The binder covered a face of a viral KTSC domain-containing protein built mostly of strands and their adjoining loops. This surface offered tyrosine rings and aliphatic side chains for packing, acidic groups for hydrogen bonding, and the end of the target chain.

Target sequence: MNKQEILNEFRKKQYFAFSFQKADGSVRYALGTNDNEYISKYWNPSKEGGYEEPEDVVRYFDVDANAWRSFRVDRFISMEPY

The binder was an antibody Fv, with its heavy and light chains each numbered sequentially.

Starting sequences: VH: EVQLQQSGPELVQPGASVKISCKTSGYTFLTSIIHWVKQSHGKSLEWIGGIIIKTGEPSYKQSFKDKATLTVDKSSSTAYMELNSLTSEDSAVYYCATIMFLYWGQGTLVTVSA VL: DILLTQSPAILSVSPGERVSFSCRASQSIGSYLHWFQQRINGSPRLLIEYTSRLLSGIPSRFSGSGSGTDFTLTINSVESEDIADYYCQQKYEIIKTFGSGTKLEIK

Backbone model:
Amino acid sequence: MNKQEILNEFRKKQYFAFSFQKADGSVRYALGTNDNEYISKYWNPSKEGGYEEPEDVVRYFDVDANAWRSFRVDRFISMEPY
Amino acid sequence: EVQLQQSGPELVQPGASVKISCKTSGYTFLTSIIHWVKQSHGKSLEWIGGIIIKTGEPSYKQSFKDKATLTVDKSSSTAYMELNSLTSEDSAVYYCATIMFLYWGQGTLVTVSA
Amino acid sequence: DILLTQSPAILSVSPGERVSFSCRASQSIGSYLHWFQQRINGSPRLLIEYTSRLLSGIPSRFSGSGSGTDFTLTINSVESEDIADYYCQQKYEIIKTFGSGTKLEIK
């Protein structure tokens, strides 16, 4: 999948489960969220406008870490829509 | 390391309810979805629903919305499925599974006697 | 719901033979198809996710291929420990569905 296809999948639901391969070869099984109410509990956005995300990287709000995390597009494995 | 330990077998009468437990251990994150799956004797697997451990938010297959209720107890890392108004058609092995179906419980046999 | 049709219902082969399991989806599911093994009295075991990604600890004799509606699980050289039922599963949508299964027997 390319970056836009992954982002489209992530935006379909408030919570999305997926997997990707980390640099050490291990697999991370992650749960991300688009729920602004949830995210605001752990992240205080500034007034700063958008900053550009690298094209080869996807960022998501990780529910386990309660923080933004990222992974490389070419290491994405699979989606589990929830 | 990761283990899903389900409660033991249940023999129940028609019309009763049963509550099956699935205790999770051996992983450090409570962000997973617990899925519940039915397997009738000699038949394929049927997804019942799933629940996000961290939020307690459930999702159901339509045919199970009035049959099953999914809950979690985050303090004990235990998911529950309650089946109500049992009939002989509910006799099956019920599994819990997590982390995109990578880990499964041992199954819980429910037998509804006539 | 997305219907997954597995064929044949039973495969009977000799040790060392190549065997292929077929799974056909009632609509395109991209690559969102996964394969499980279930031995007698056991729980299902994930073998392959996302059509072709072999899970850690699964023997390399297992492989998966396909896309869209037609998918295949292959065992390159069957061993006696491979006696089991094999199920395909789609995770393309929220409502997960499984195929009816294929039983592998060793002559």

Every structure and binding outcome described here was predicted by computation, and none was measured. Each design was compared with its parent sequence, the best obtained up to that point.

## Design 1

Tryptophan in place of heavy Phe101, glutamate in place of light Tyr32 and valine in place of light Arg53 left predicted binding about equal to the parent's. The indole added a hydrogen bond to target Glu80, glutamate remained peripheral, and valine preserved the packing against target Ile77. Heavy Met100 lost contact with target Glu80, possibly offsetting the new bond. The parent was retained.

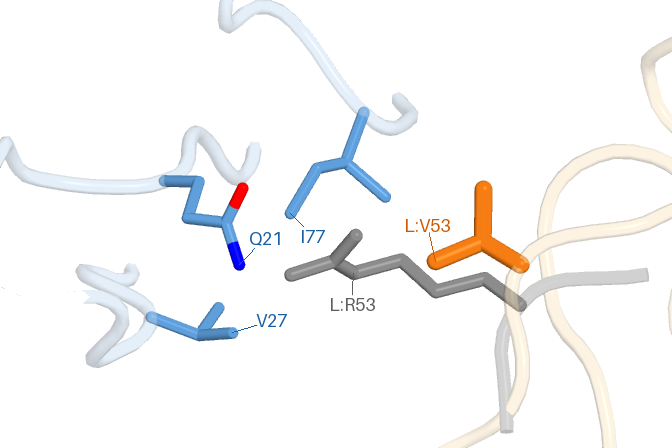
Valine (orange) in place of light Arg53 (gray), with target Gln21, Val27 and Ile77 (blue). Only one of the repeated predictions is pictured each time, with dashes for its possible hydrogen bonds; the text follows the consensus of the predictions, so the two can differ.

## Design 2

Leucine in place of heavy Gly50 and aspartate in place of light Leu55 had an unfavorable computed effect on binding and were dropped. No reliable complex emerged. The glycine had made no steady target contact and Leu55 had only grazed target Tyr29, so lost contacts explained little.

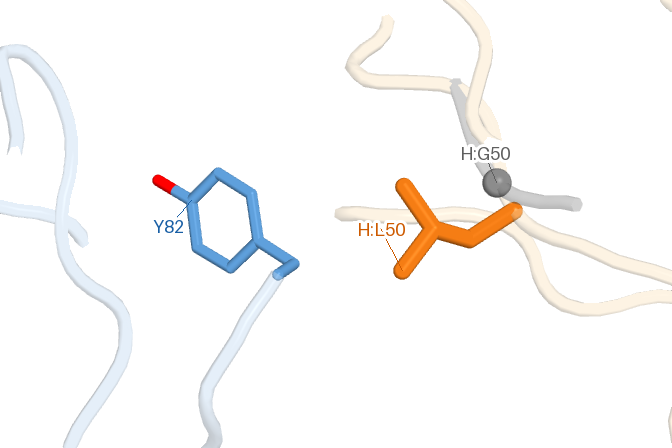
Leucine in place of heavy Gly50, with target Tyr82.

## Design 3

Aspartate in place of heavy Ser59 and tyrosine in place of heavy Phe101 seemed to lower predicted affinity and were discarded. The original residues had lightly brushed target Tyr82 and Glu80, respectively. Added negative charge may have suited this acidic end of the target poorly, but the variant's placement was too uncertain to tell.

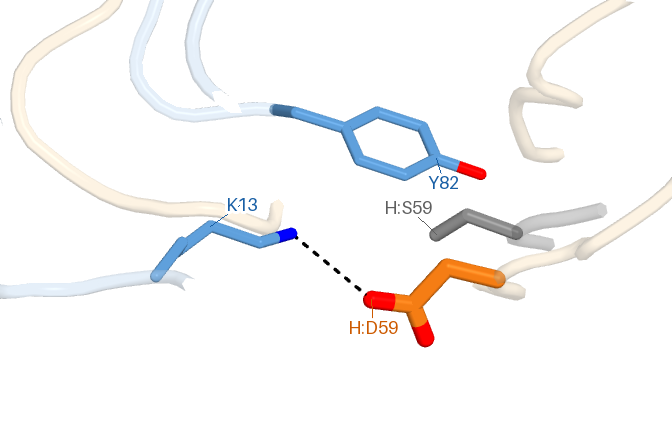
Aspartate in place of heavy Ser59, with target Lys13 and Tyr82.

## Design 4

With asparagine in place of heavy Lys54 and histidine in place of light Arg53, the binder showed a loss of modelled affinity. Lysine had hydrogen-bonded to target Tyr38 and lain against it and Val63, while arginine had covered target Ile77. Shorter side chains perhaps fell short of these partners, although no dependable structure was obtained. The parent stood.

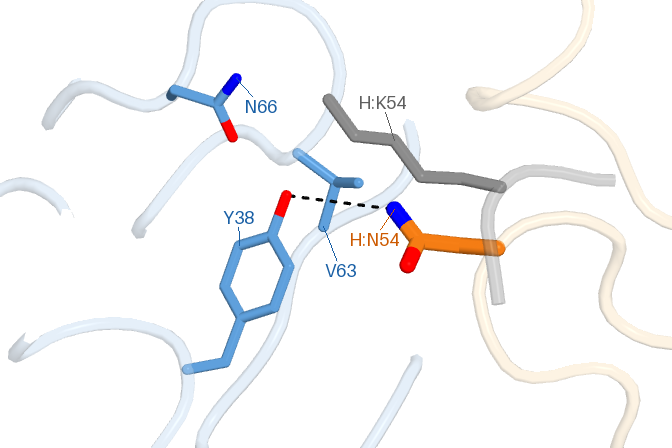
Asparagine in place of heavy Lys54, with target Tyr38, Val63 and Asn66.

## Design 5

For glutamate in place of heavy Ile51 and glycine in place of light Lys96, the prediction was an impaired binder, and neither was kept. The binding geometry was unresolved. Ile51 had lacked a steady target contact, but the lysine had donated a hydrogen bond to the backbone of target Pro81, for which glycine had no side chain.

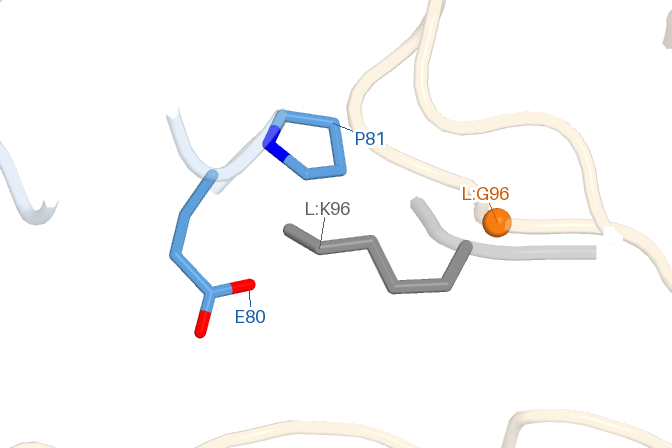
Glycine in place of light Lys96, with target Glu80 and Pro81.

## Design 6

Leucine in place of heavy Phe101 and glycine in place of light Arg53 rendered the binder less potent in the prediction and were set aside. The Fv could not be placed reliably. Phenylalanine had only skimmed target Glu80, whereas arginine had rested on target Ile77, a contact that valine had preserved and glycine presumably could not.

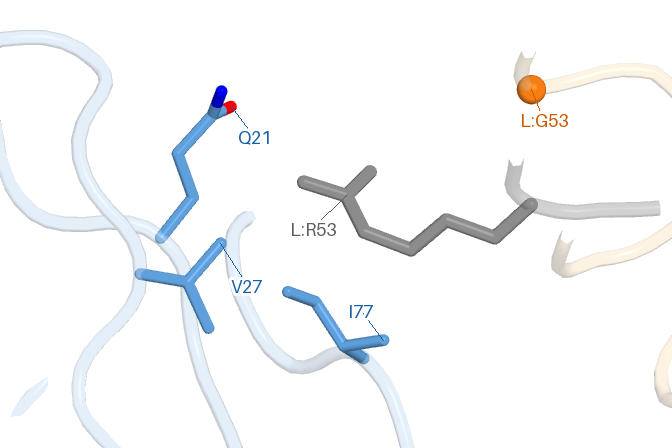
Glycine in place of light Arg53, with target Gln21, Val27 and Ile77.

## Design 7

The expected effect of tyrosine in place of heavy Thr31 and lysine in place of heavy Met100 was unfavorable, so the parent remained. Threonine had fitted against target Leu31, Val63 and Asp64, and methionine against target Ala17, Phe18, Tyr29 and Glu80. Without a trustworthy complex, crowding by the ring and a charge in largely nonpolar surroundings were only plausible explanations.

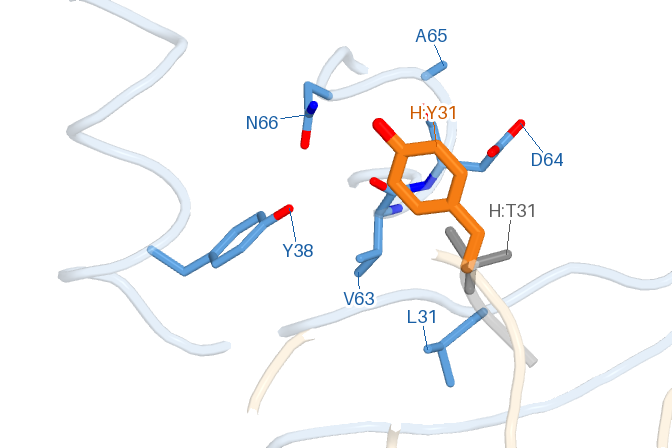
Tyrosine in place of heavy Thr31, overlaid on the parent's pose, with target Leu31, Val63 and Asp64.

## Design 8

Leucine in place of heavy Glu57 and isoleucine in place of heavy Leu102 appeared to raise predicted affinity, and both entered the parent sequence. Glutamate had scarcely reached target Tyr82. Leucine lay against target Tyr15 and Tyr82, and its backbone hydrogen-bonded to the latter. Position 102 kept its contact with target Tyr29, making the nonpolar match at 57 the likelier cause, though it was not tested alone.

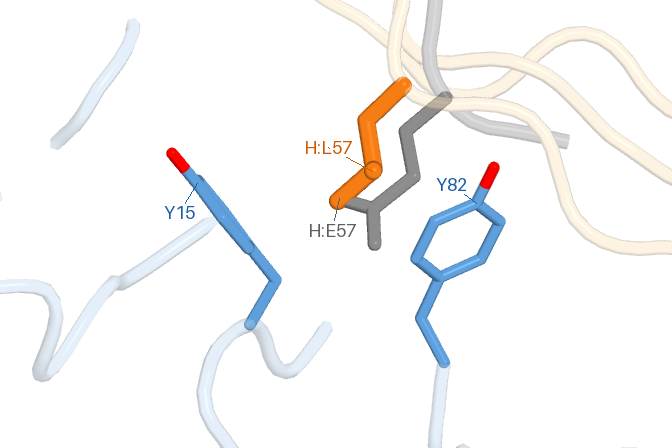
Leucine in place of heavy Glu57, with target Tyr15 and Tyr82.

## Design 9

The binder carrying serine in place of heavy Phe29 and isoleucine in place of heavy Thr55 gained computed affinity and became the parent. Serine stayed against target Asp64 and added a hydrogen bond to the backbone of target Tyr29. Isoleucine met target Tyr15 and Tyr38 as threonine had, perhaps suiting their rings better. Heavy Tyr27 also gained a hydrogen bond to target Asp64.

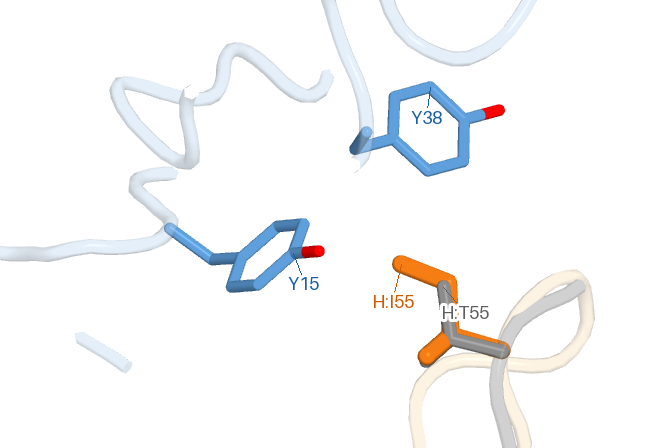
Isoleucine in place of heavy Thr55, with target Tyr15 and Tyr38.

## Design 10

Arginine in place of heavy Gly50, serine in place of heavy Pro58 and tyrosine in place of light Arg53 gave a binder predicted to be impaired, which was not kept. Yet arginine formed a salt bridge with target Glu80, the serine backbone bonded to target Tyr82, and tyrosine spanned target Val27 and Ile77. Heavy Ile33 and Ile51 lost contacts with target Tyr82, suggesting that bulk at position 50 disturbed its neighbors.

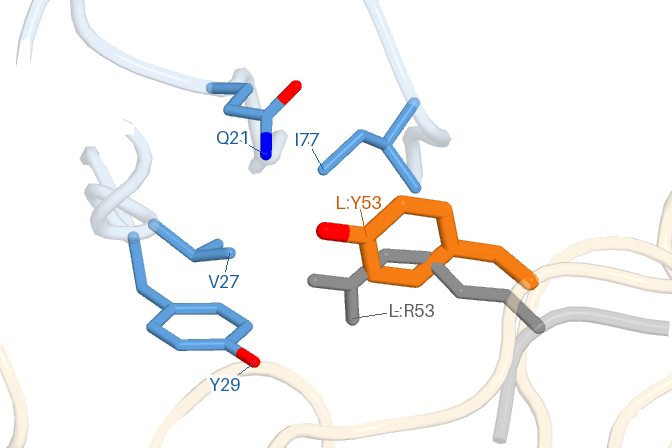
Tyrosine in place of light Arg53, with target Val27, Tyr29 and Ile77.

## Design 11

Phenylalanine in place of heavy Ser59 and methionine in place of heavy Ile102 made predicted binding far weaker and were rejected. Serine had nestled against target Tyr82, bonding to it through its backbone, and isoleucine had contacted target Tyr29. A phenyl ring may have crowded the target's terminus, but no credible complex was available to show this.

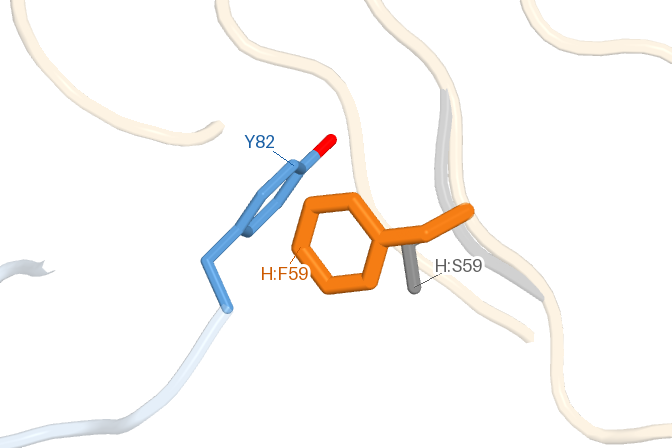
Phenylalanine in place of heavy Ser59, overlaid on the parent's pose, with target Tyr82.

## Design 12

Valine in place of heavy Tyr27 and leucine in place of heavy Ile99 were unfavorable for modelled binding, leaving the parent unchanged. Valine gave up the tyrosine's packing and hydrogen bond with target Asp64, while position 99 shifted from target Ala17 to Tyr29. Heavy Ser29 also lost its bond to the target backbone. New packing by heavy Thr31 apparently did not compensate.

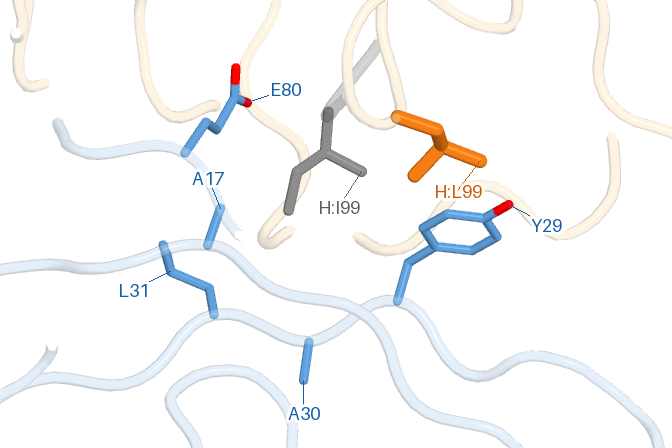
Leucine in place of heavy Ile99, with target Ala17, Tyr29 and Leu31.

## Design 13

Leucine in place of heavy Met100 and aspartate in place of light Arg53 seemed to leave computed affinity lower, and neither was adopted. Leucine kept most of methionine's contacts but missed target Ala17, and the short, charged aspartate hardly reached target Ile77. Heavy Ile51 and Ile52 also lost backbone hydrogen bonds to target Tyr82. Any of these losses could have contributed.

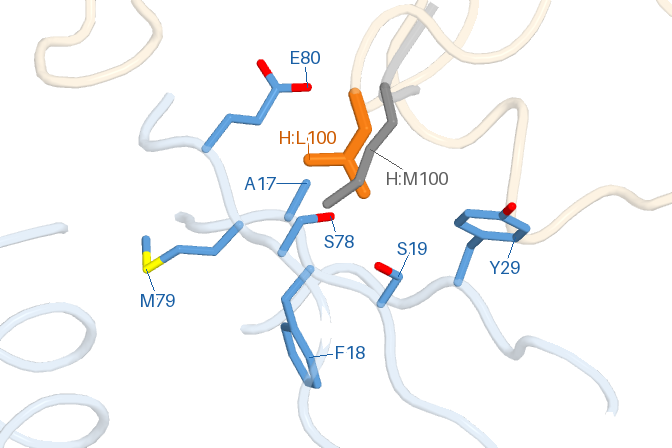
Leucine in place of heavy Met100, with target Ala17, Phe18, Tyr29 and Glu80.

## Design 14

With tryptophan in place of heavy Ile55 and methionine in place of light Arg53, the binder showed a large loss of predicted affinity and was discarded. Its orientation on the target was uncertain. Methionine could plausibly have replaced arginine against target Ile77, so suspicion fell on the indole, perhaps too large for isoleucine's site beside target Tyr15 and Tyr38.

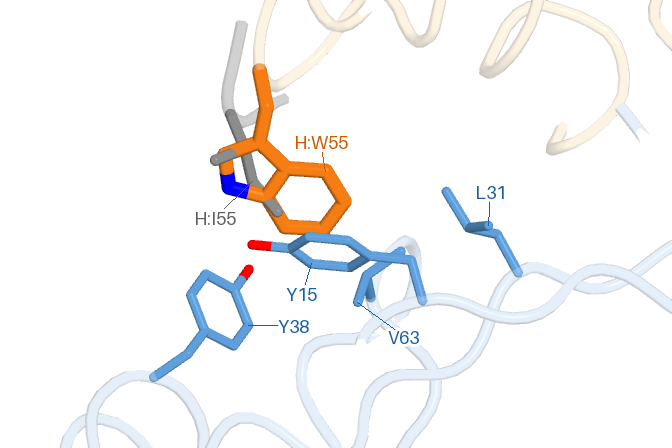
Tryptophan in place of heavy Ile55, with target Tyr15, Leu31, Tyr38 and Val63.

## Design 15

For leucine in place of heavy Tyr27, tyrosine in place of heavy Leu57 and histidine in place of light Tyr50, the computed verdict was a roughly equivalent binder. Tyrosine reproduced the contacts of Leu57. Position 27 let go of target Asp64, but new hydrogen bonds from heavy Thr28 to that aspartate and from histidine to target Ser78 may have compensated. The parent was kept.

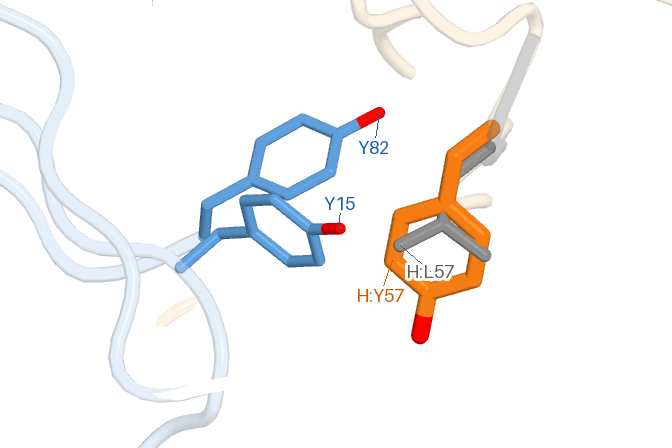
Tyrosine in place of heavy Leu57, with target Tyr15 and Tyr82.

## Design 16

Alanine in place of heavy Leu30, lysine in place of light Ser31 and glycine in place of light Lys91 strengthened predicted binding, and all were carried forward. Alanine stayed against target Tyr29 and added a hydrogen bond between their backbones. Light position 31 still lacked a steady target contact. Glycine surrendered packing on target Glu80, while light Glu49 gained hydrogen bonds to target Ser19 and Tyr29. Smaller side chains may have allowed a closer fit.

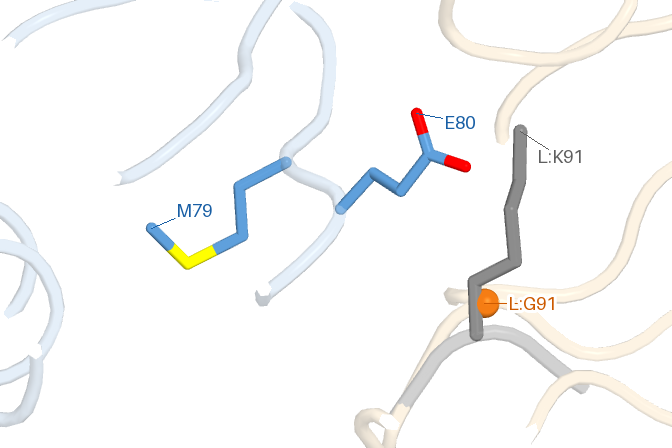
Glycine in place of light Lys91, with target Met79 and Glu80.

## Design 17

Valine in place of heavy Ile53, aspartate in place of light Tyr92 and arginine in place of light Lys96 had a strongly unfavorable effect on modelled binding and were dropped. The first two positions had little or no target contact before or after. Arginine formed a salt bridge with target Glu80, but heavy His35 lost its hydrogen bond to that residue. Heavy Ala30 lost its backbone bond and heavy Leu57 its packing on target Tyr82, suggesting a costly wider shift.

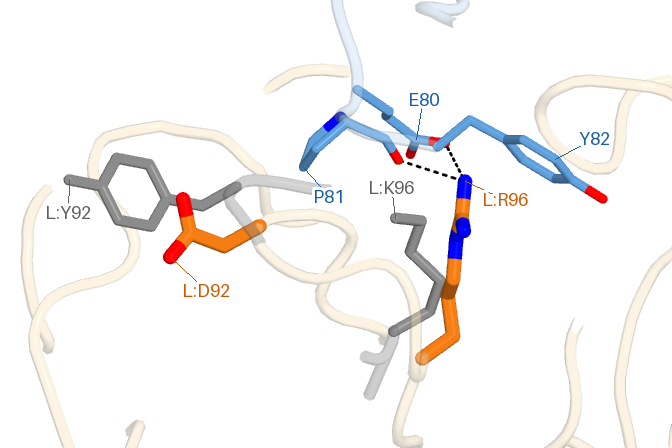
Arginine in place of light Lys96 and aspartate in place of light Tyr92, with target Glu80, Pro81 and Tyr82.

## The resulting interface

Design 16 was the best overall, combining its substitutions with those of designs 8 and 9. Its complex was modelled with confidence, and its predicted binding was far better than at the start.

Final sequences: VH: EVQLQQSGPELVQPGASVKISCKTSGYTSATSIIHWVKQSHGKSLEWIGGIIIKIGLPSYKQSFKDKATLTVDKSSSTAYMELNSLTSEDSAVYYCATIMFIYWGQGTLVTVSA VL: DILLTQSPAILSVSPGERVSFSCRASQSIGKYLHWFQQRINGSPRLLIEYTSRLLSGIPSRFSGSGSGTDFTLTINSVESEDIADYYCQQGYEIIKTFGSGTKLEIK

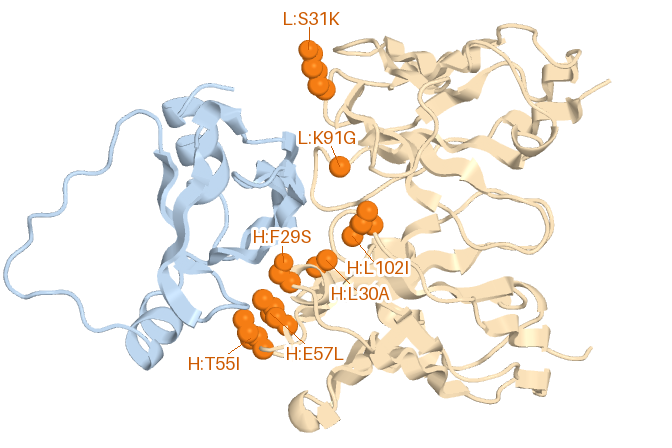
The final complex, with the target pale blue, the binder pale orange and side chains that differ from the start as orange spheres.

The predictions favored medium-sized nonpolar side chains at heavy 33, 52, 55 and 57, covering target Tyr15, Leu31, Tyr38 and Tyr82, although tyrosine also appeared acceptable at 57. Heavy Ile99, Met100 and Ile102 gathered around target Tyr29, whose backbone bonded to the small residues at heavy 29 and 30. Polar anchors joined heavy Tyr27 and Lys54 to target Asp64, heavy His35 to target Glu80, light Glu49 to target Ser19 and Tyr29, and light Lys96 to the backbone of target Pro81. Light 53 seemed to need enough hydrocarbon to cover target Ile77, as arginine and valine provided.

The predictions disfavored designs with bulky residues at heavy 31, 50 or 59, tryptophan at heavy 55, or replacements for heavy Lys54, heavy Met100 or light Lys96. Because substitutions always came in groups, these assignments remained inferences. Both designs that gained a salt bridge to target Glu80 were predicted to bind less well, whereas predicted gains came with nonpolar packing and added backbone hydrogen bonds.